Client: My target is a zinc finger DksA/TraR C4-type domain-containing protein. Where does my nanobody sit on it?

Target: MTVAIHQTEAVADEPLELLRGMLAEQFALHTARLAELAVSEGLPDGGEDQHTLDVLATASRQAIRDAARALQRMAEGTYGLCENCHQSIPLGRLRAMPDARYCTRCRPHIGRRRWT

Starting nanobody: QVQLVESGGGVVQTGDSLMLSCTVSGHTSGILALGWFRQTPRKQREFVAAILVKVDDPIYGNSVKGRFTVSRDNAKNMVYLRMNSLKPEDTAVYFCAVDKNRKTFSIDPNDWDYWGQGTQVTVSS

Modelled complex:
Amino acid sequence: MTVAIHQTEAVADEPLELLRGMLAEQFALHTARLAELAVSEGLPDGGEDQHTLDVLATASRQAIRDAARALQRMAEGTYGLCENCHQSIPLGRLRAMPDARYCTRCRPHIGRRRWT
Amino acid sequence: QVQLVESGGGVVQTGDSLMLSCTVSGHTSGILALGWFRQTPRKQREFVAAILVKVDDPIYGNSVKGRFTVSRDNAKNMVYLRMNSLKPEDTAVYFCAVDKNRKTFSIDPNDWDYWGQGTQVTVSS
């Protein structure tokens, strides 16, 4: 019996370094954004500003989580593999969305299915 | 200038649970992540789990996901690792660690700034 334990469909070295830089920048940008939003939350101005701040903070927290998980997967050698089906995520998709977790086939269950 | 002290290690049986604690003191402003690593003889330290402080959200290593839970209590300056369904493969010295001086997340132990002394966890068959 042969057990194939390998990551042959993971992203190659050259594109990987570029994507790592994009993810590190995403993490840093949204970390700074949360700090800015925390300062704005302390201002005496209005409840509707609070709802907007909550939406923006939620989006930034998600961007931080997604970047951190992608960076973790790079270090573990599994970056670029769909978390559902384990097939390669196309490089073009990763260039457009470096923190993508799923291939196009599996992605419909994440956001598109709700109200289209 | 961050001091970390682990406690709660010991000898347990396969399938048992154990909770490790880490007291975090000193210059604690600006911490990016609070985490746990483990090490067996002849191997490099392996990432176990961390909390991303800015989002208060955990990240887990693949070998412990679903079995371990990392949490913190800011009022007590404590970070915890609850380990369920322990296996002999979990036997290691467990280290509490702090990443304070980076602007991005990493599971590479060389990128973490402060370390505790470690606590031994031994899981018997």
């Amino acid at each position: 019996m042969t057990v194939a334990i390998h990551q042959t469909e993971a992203v190659a070295d050259e594109p990987l370094e570029l994507l790592r830089g994009m993810l590190a920048e995403q993490f840093a940008l949204h970390t700074a954004r949360l700090a800015e939003l925390a300062v704005s939350e302390g201002l005496p101005d209005g409840g509707e500003d609070q709802h907007t701040l909550d939406v923006l903070a939620t989006a930034s927290r998600q961007a931080i989580r997604d970047a951190a998980r992608a960076l973790q997967r790079m270090a573990e050698g599994t970056y670029g593999l769909c978390e559902n089906c384990h097939q390669s995520i196309p490089l073009g998709r990763l260039r457009a969305m470096p923190d993508a977790r799923y291939c196009t086939r599996c992605r419909p269950h994440i956001g598109r299915r709700r109200w289209t | 200038q961050v001091q970390l002290v682990e406690s709660g290690g010991g000898v347990v049986q396969t399938g048992d649970s154990l909770m490790l604690s880490c007291t975090v003191s000193g210059h604690t402003s600006g911490i990016l992540a609070l985490g746990w690593f483990r090490q067996t003889p002849r191997k490099q330290r392996e990432f176990v789990a961390a909390i991303l402080v800015k989002v208060d959200d955990p990240i887990y290593g693949n070998s412990v996901k679903g079995r371990f839970t990392v949490s913190r209590d800011n009022a007590k300056n404590m970070v915890y690792l609850r380990m369920n369904s322990l296996k002999p493969e979990d036997t290691a010295v467990y280290f509490c660690a702090v990443d304070k001086n980076r602007k991005t997340f990493s599971i590479d132990p060389n990128d973490w700034d402060y370390w505790g002394q470690g606590t031994q966890v031994t899981v018997s068959s």

Consultant: On a helical surface spanning target residues A24 to L34 and R61 to E76. All structures and outcomes here are computed rather than measured, and real binding may differ. Numbering is sequential along each chain, not an antibody scheme.

Client: Evaluate K54M: better binder, worse binder, or equivalent?

Consultant: Better, as predicted. In CDR2, lysine touches target T31, while methionine also reaches L34 and A35. An uncharged chain probably suits this largely nonpolar patch. This mutant becomes the best design so far.

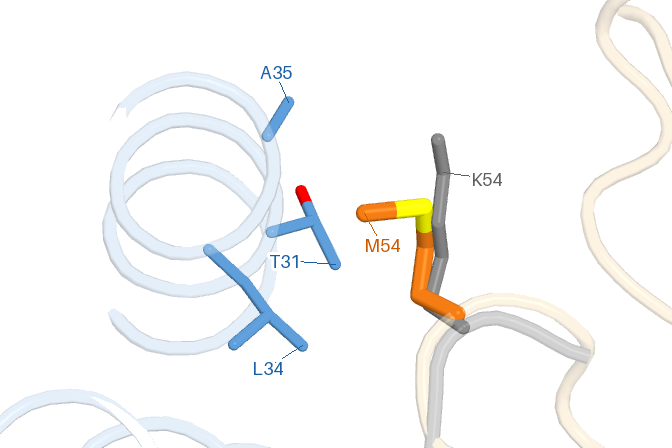
K54M beside target T31, L34 and A35, with the old side chain gray, the new orange and target residues blue. The close-ups each come from a single predicted structure, whose polar contacts are dashed; the text goes by what most predictions agree on, which may be fewer bonds.

Client: How does D57G alter recognition of the target?

Consultant: Predicted recognition is about unchanged. The CDR2 aspartate forms a salt bridge with target R65, which glycine only grazes, so that bridge seems dispensable. D57 stays.

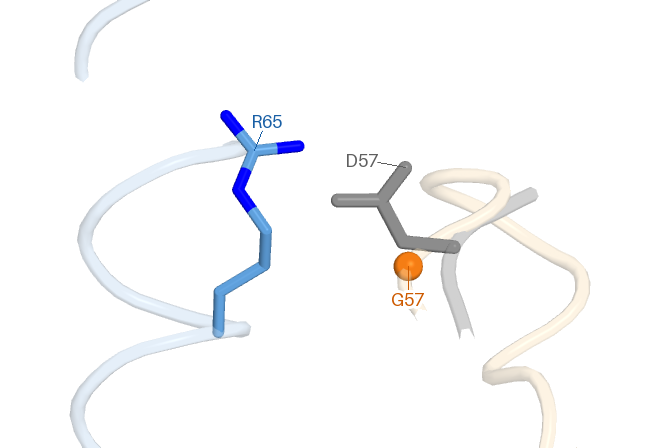
D57G beside target R65.

Client: Is the M54V, D57I mutant worse at binding than the best design so far?

Consultant: Yes, it is predicted to be far worse. It has no reliable placement to compare with the old contacts of binder M54 and D57, and this pair alone cannot show which substitution is responsible.

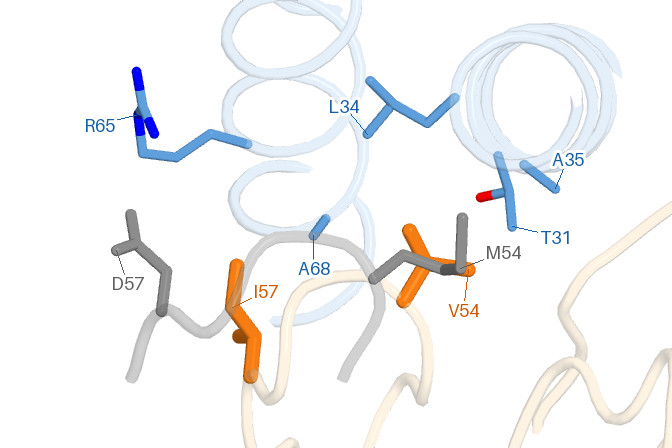
M54V and D57I beside target T31, L34, A35, R65 and A68.

Client: Is the nanobody a worse binder after D57Y and F105L?

Consultant: Yes, it is expected to bind worse. Tyrosine trades the salt bridge for contact with target A68 and R69. In CDR3, leucine keeps target F27 and A68 and adds L71. Binder K65 gains a salt bridge to target E76, but binder N62 loses its hydrogen bond there, and M54 leaves target T31. Neither substitution can be singled out.

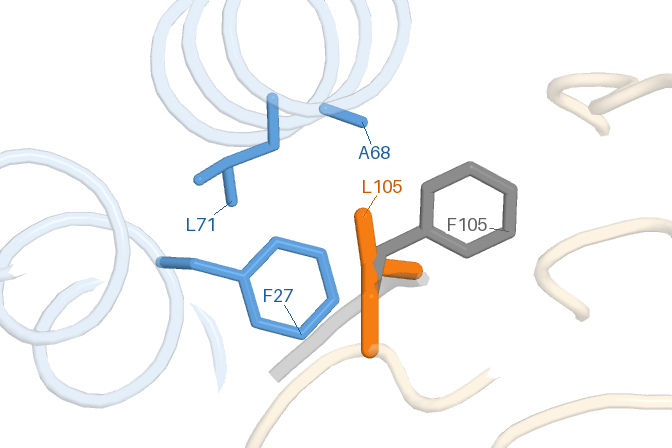
F105L beside target F27, A68 and L71.

Client: What is your estimate for T104V with I107N: is binding strengthened, weakened or preserved?

Consultant: Greatly weakened, by this prediction. Valine keeps threonine's contact with target A24 and adds F27 and L71. Isoleucine lies against target Q72, A75 and E76, whereas asparagine retains only Q72. That loss may outweigh the gain, though the effects are entangled.

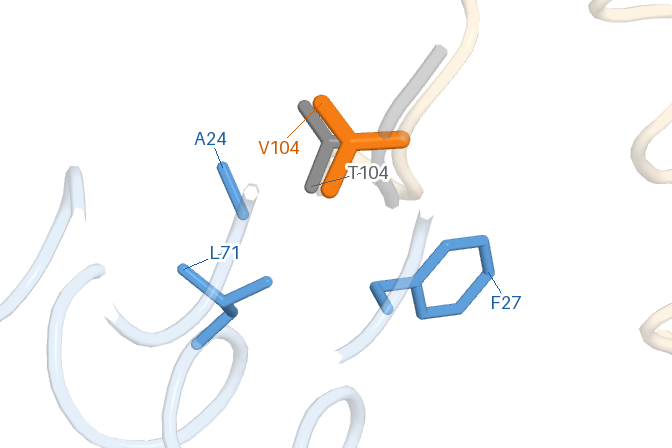
T104V beside target A24, F27 and L71.

Client: Evaluate L32V with F105W: better, worse, or equivalent?

Consultant: Equivalent, as modelled. Position 32 in CDR1 still meets target F27, and tryptophan adds target L71 to F27 and A68, while binder I107 loses target E76. The larger ring brings no evident gain in this pairing, and neither substitution is kept.

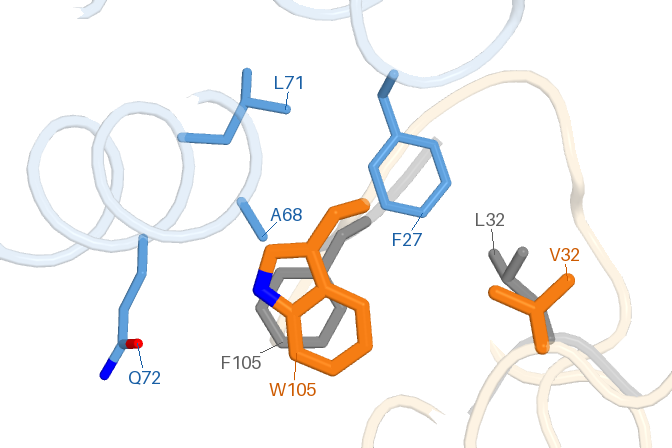
L32V and F105W beside target F27, A68, L71 and Q72.

Client: What does I107Y do to recognition?

Consultant: Predicted recognition worsens sharply. Tyrosine keeps target Q72 and A75 but loses E76. Binder F105 also loses target A68, and M54 loses target A35, suggesting that the bulky ring shifts the wider interface.

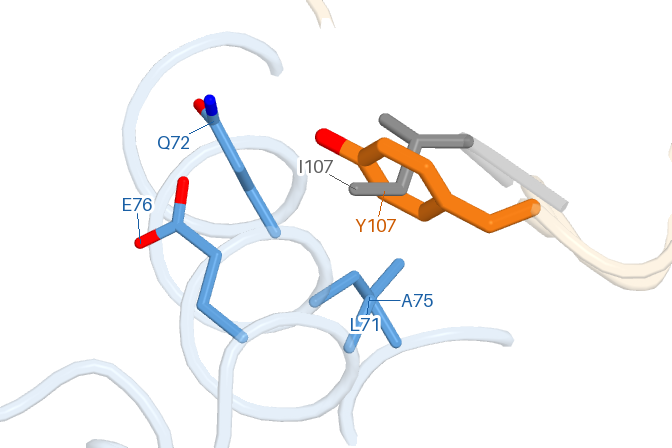
I107Y beside target L71, Q72, A75 and E76.

Client: Is the M54W mutant worse at binding than the best design so far?

Consultant: No, they are predicted to be comparable. Tryptophan covers target T31, L34 and A35 just as methionine does, so extra bulk apparently adds nothing. M54 stays.

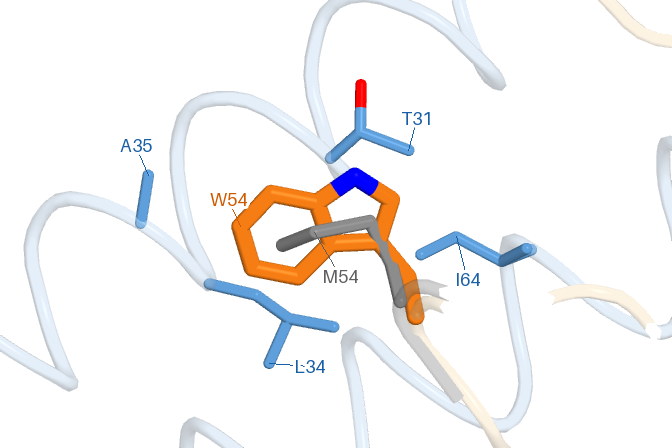
M54W beside target T31, L34, A35 and I64.

Client: Does the nanobody bind worse after M54Q?

Consultant: No, computed binding is about the same, and M54 again stays. Glutamine touches only target T31, as lysine does. Methionine's advantage over lysine may therefore owe more to removing a positive charge than to reaching target L34 and A35.

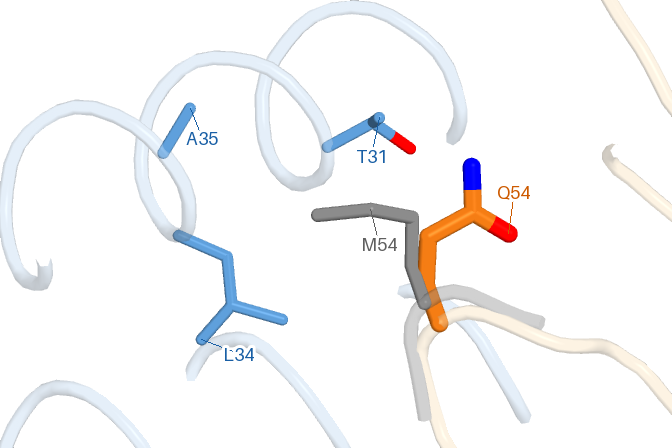
M54Q beside target T31, L34 and A35.

Client: Would you expect D57W with K103S to strengthen, weaken or preserve binding?

Consultant: Weaken it greatly, by this prediction. Beforehand, binder D57 pairs with target R65, and K103 in CDR3 only brushes target A24, F27 and A28. The mutant has no dependable docked arrangement, so contacts cannot identify the cause.

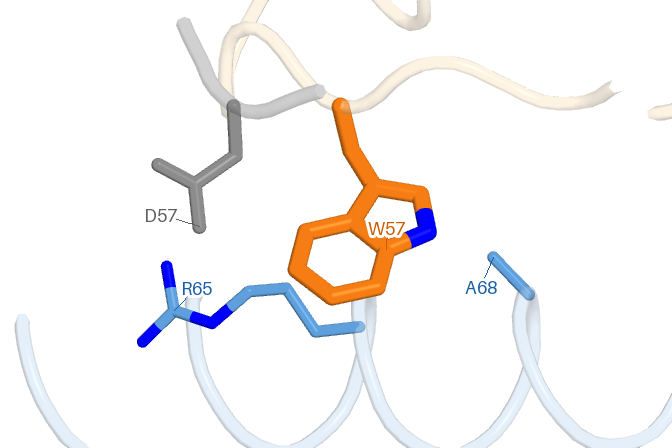
D57W beside target R65 and A68.

Client: Evaluate D57I alone: better, worse, or equivalent?

Consultant: Far worse in the prediction, with no trustworthy placement. This substitution could thus account for the result with M54V. Since glycine gives up the bridge to target R65 harmlessly, the likelier problem is fitting a branched, hydrophobic side chain here.

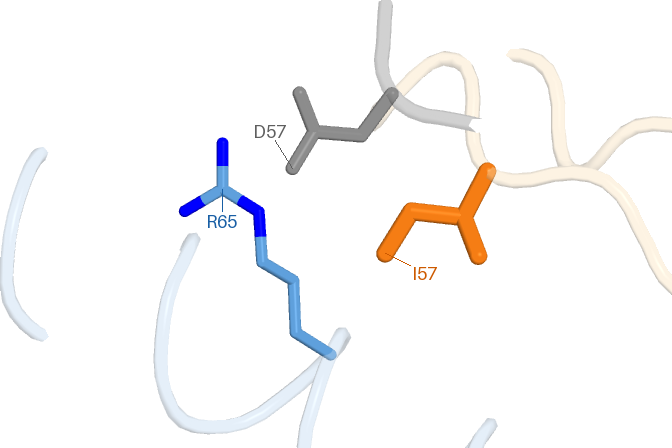
D57I beside target R65.

Client: How do I59L and R102K together alter recognition?

Consultant: Predicted recognition improves. Position 59 in CDR2 moves from target Q72 to R69, where leucine may suit the arginine's hydrocarbon stem. Neither residue at CDR3 position 102 makes steady contact at this stage, but the credit cannot be divided. Both substitutions join the best design so far.

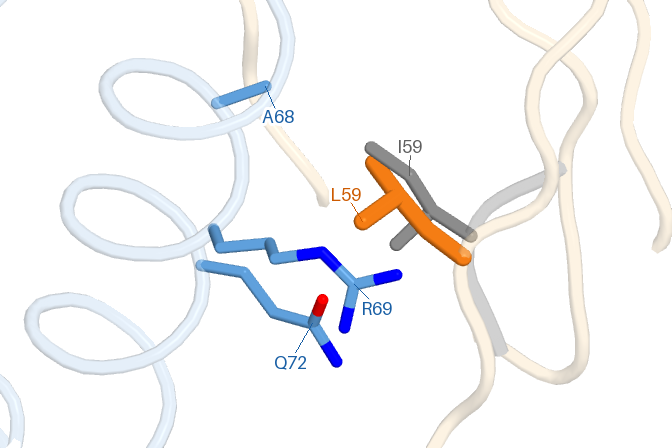
I59L beside target A68, R69 and Q72.

Client: Is the L32N mutant worse at binding than that design?

Consultant: No, it is predicted to be better, and L32N is kept. Asparagine touches target F27 as leucine does, while binder L52 gains target A68 and M54 loses target A35. The loops may settle differently, but the contacts do not clearly explain the gain.

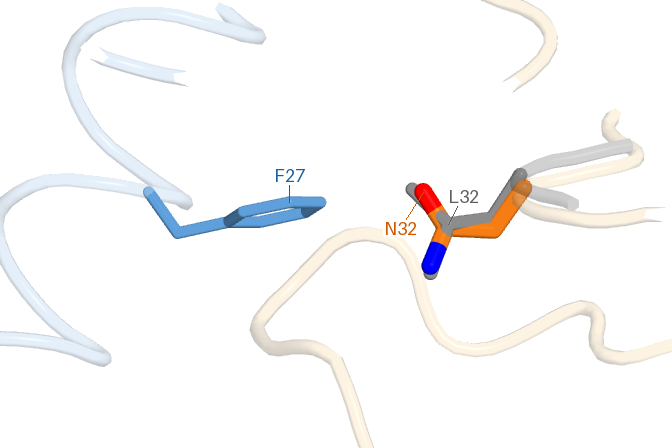
L32N beside target F27.

Client: Is the nanobody a worse binder after V55T?

Consultant: No, it is expected to bind about the same. In CDR2, threonine has valine's branched shape and rests on the same target residues, R61 and I64, so the hydroxyl seems tolerated. V55 stays.

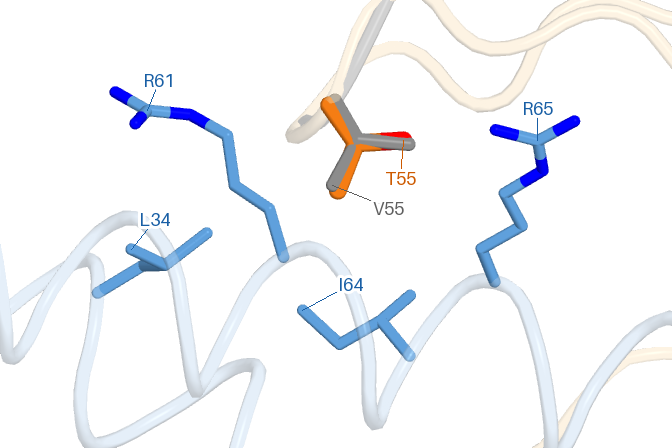
V55T beside target L34, R61, I64 and R65.

Client: By your estimate, does V55S strengthen, weaken or preserve binding?

Consultant: It greatly weakens predicted binding, and no convincing complex emerges. Serine lacks threonine's methyl group, which suggests that this position needs enough bulk to rest against target R61 and I64.

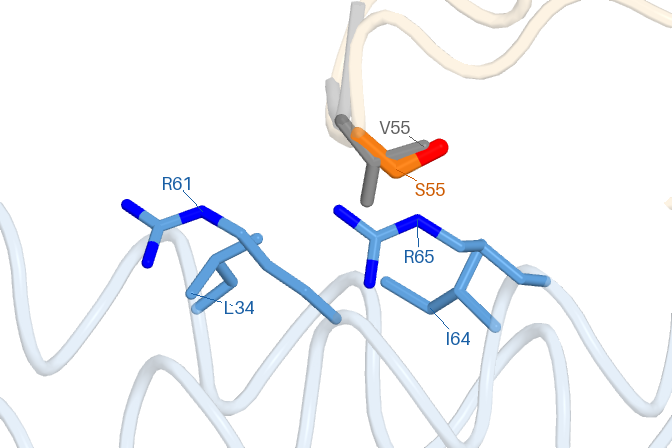
V55S laid onto the earlier design's pose, beside target L34, R61, I64 and R65.

Client: Which design is best overall?

Consultant: The one carrying L32N, K54M, I59L and R102K, predicted to bind far better than the start, with a confidently modelled interface.

Its sequence: QVQLVESGGGVVQTGDSLMLSCTVSGHTSGINALGWFRQTPRKQREFVAAILVMVDDPLYGNSVKGRFTVSRDNAKNMVYLRMNSLKPEDTAVYFCAVDKNKKTFSIDPNDWDYWGQGTQVTVSS

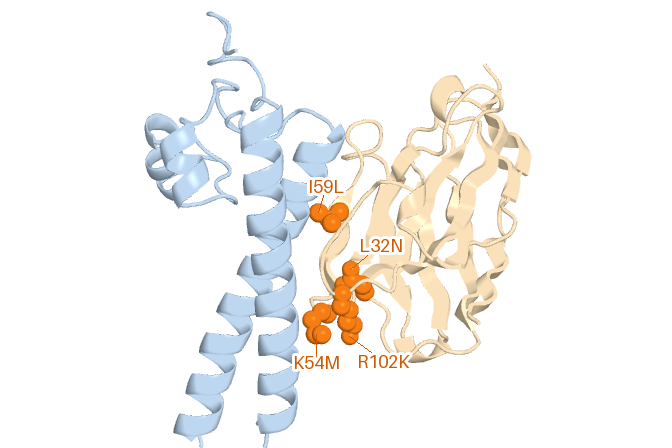
The final complex, with the target pale blue, the binder pale orange and the substituted side chains as orange spheres.

Client: What does this target want from a binder?

Consultant: In CDR2, the predictions favor uncharged methionine, glutamine or tryptophan at 54, near target T31 and L34, and valine or threonine at 55, against target R61 and I64. Beside target R65, position 57 accepts aspartate or glycine. They also favor N32 on target F27, and L59 together with K102, which in the final design touch target R69 and T31 respectively.

In CDR3, they support keeping an aromatic ring at 105, over target F27 and A68, and isoleucine at 107, against target Q72, A75 and E76. Framework Y60 and N62 add hydrogen bonds to target Q72 and E76.

They argue against serine at 55, isoleucine at 57 and tyrosine at 107. Aromatics at 57 and asparagine at 107 are also suspect, though seen only in double mutants.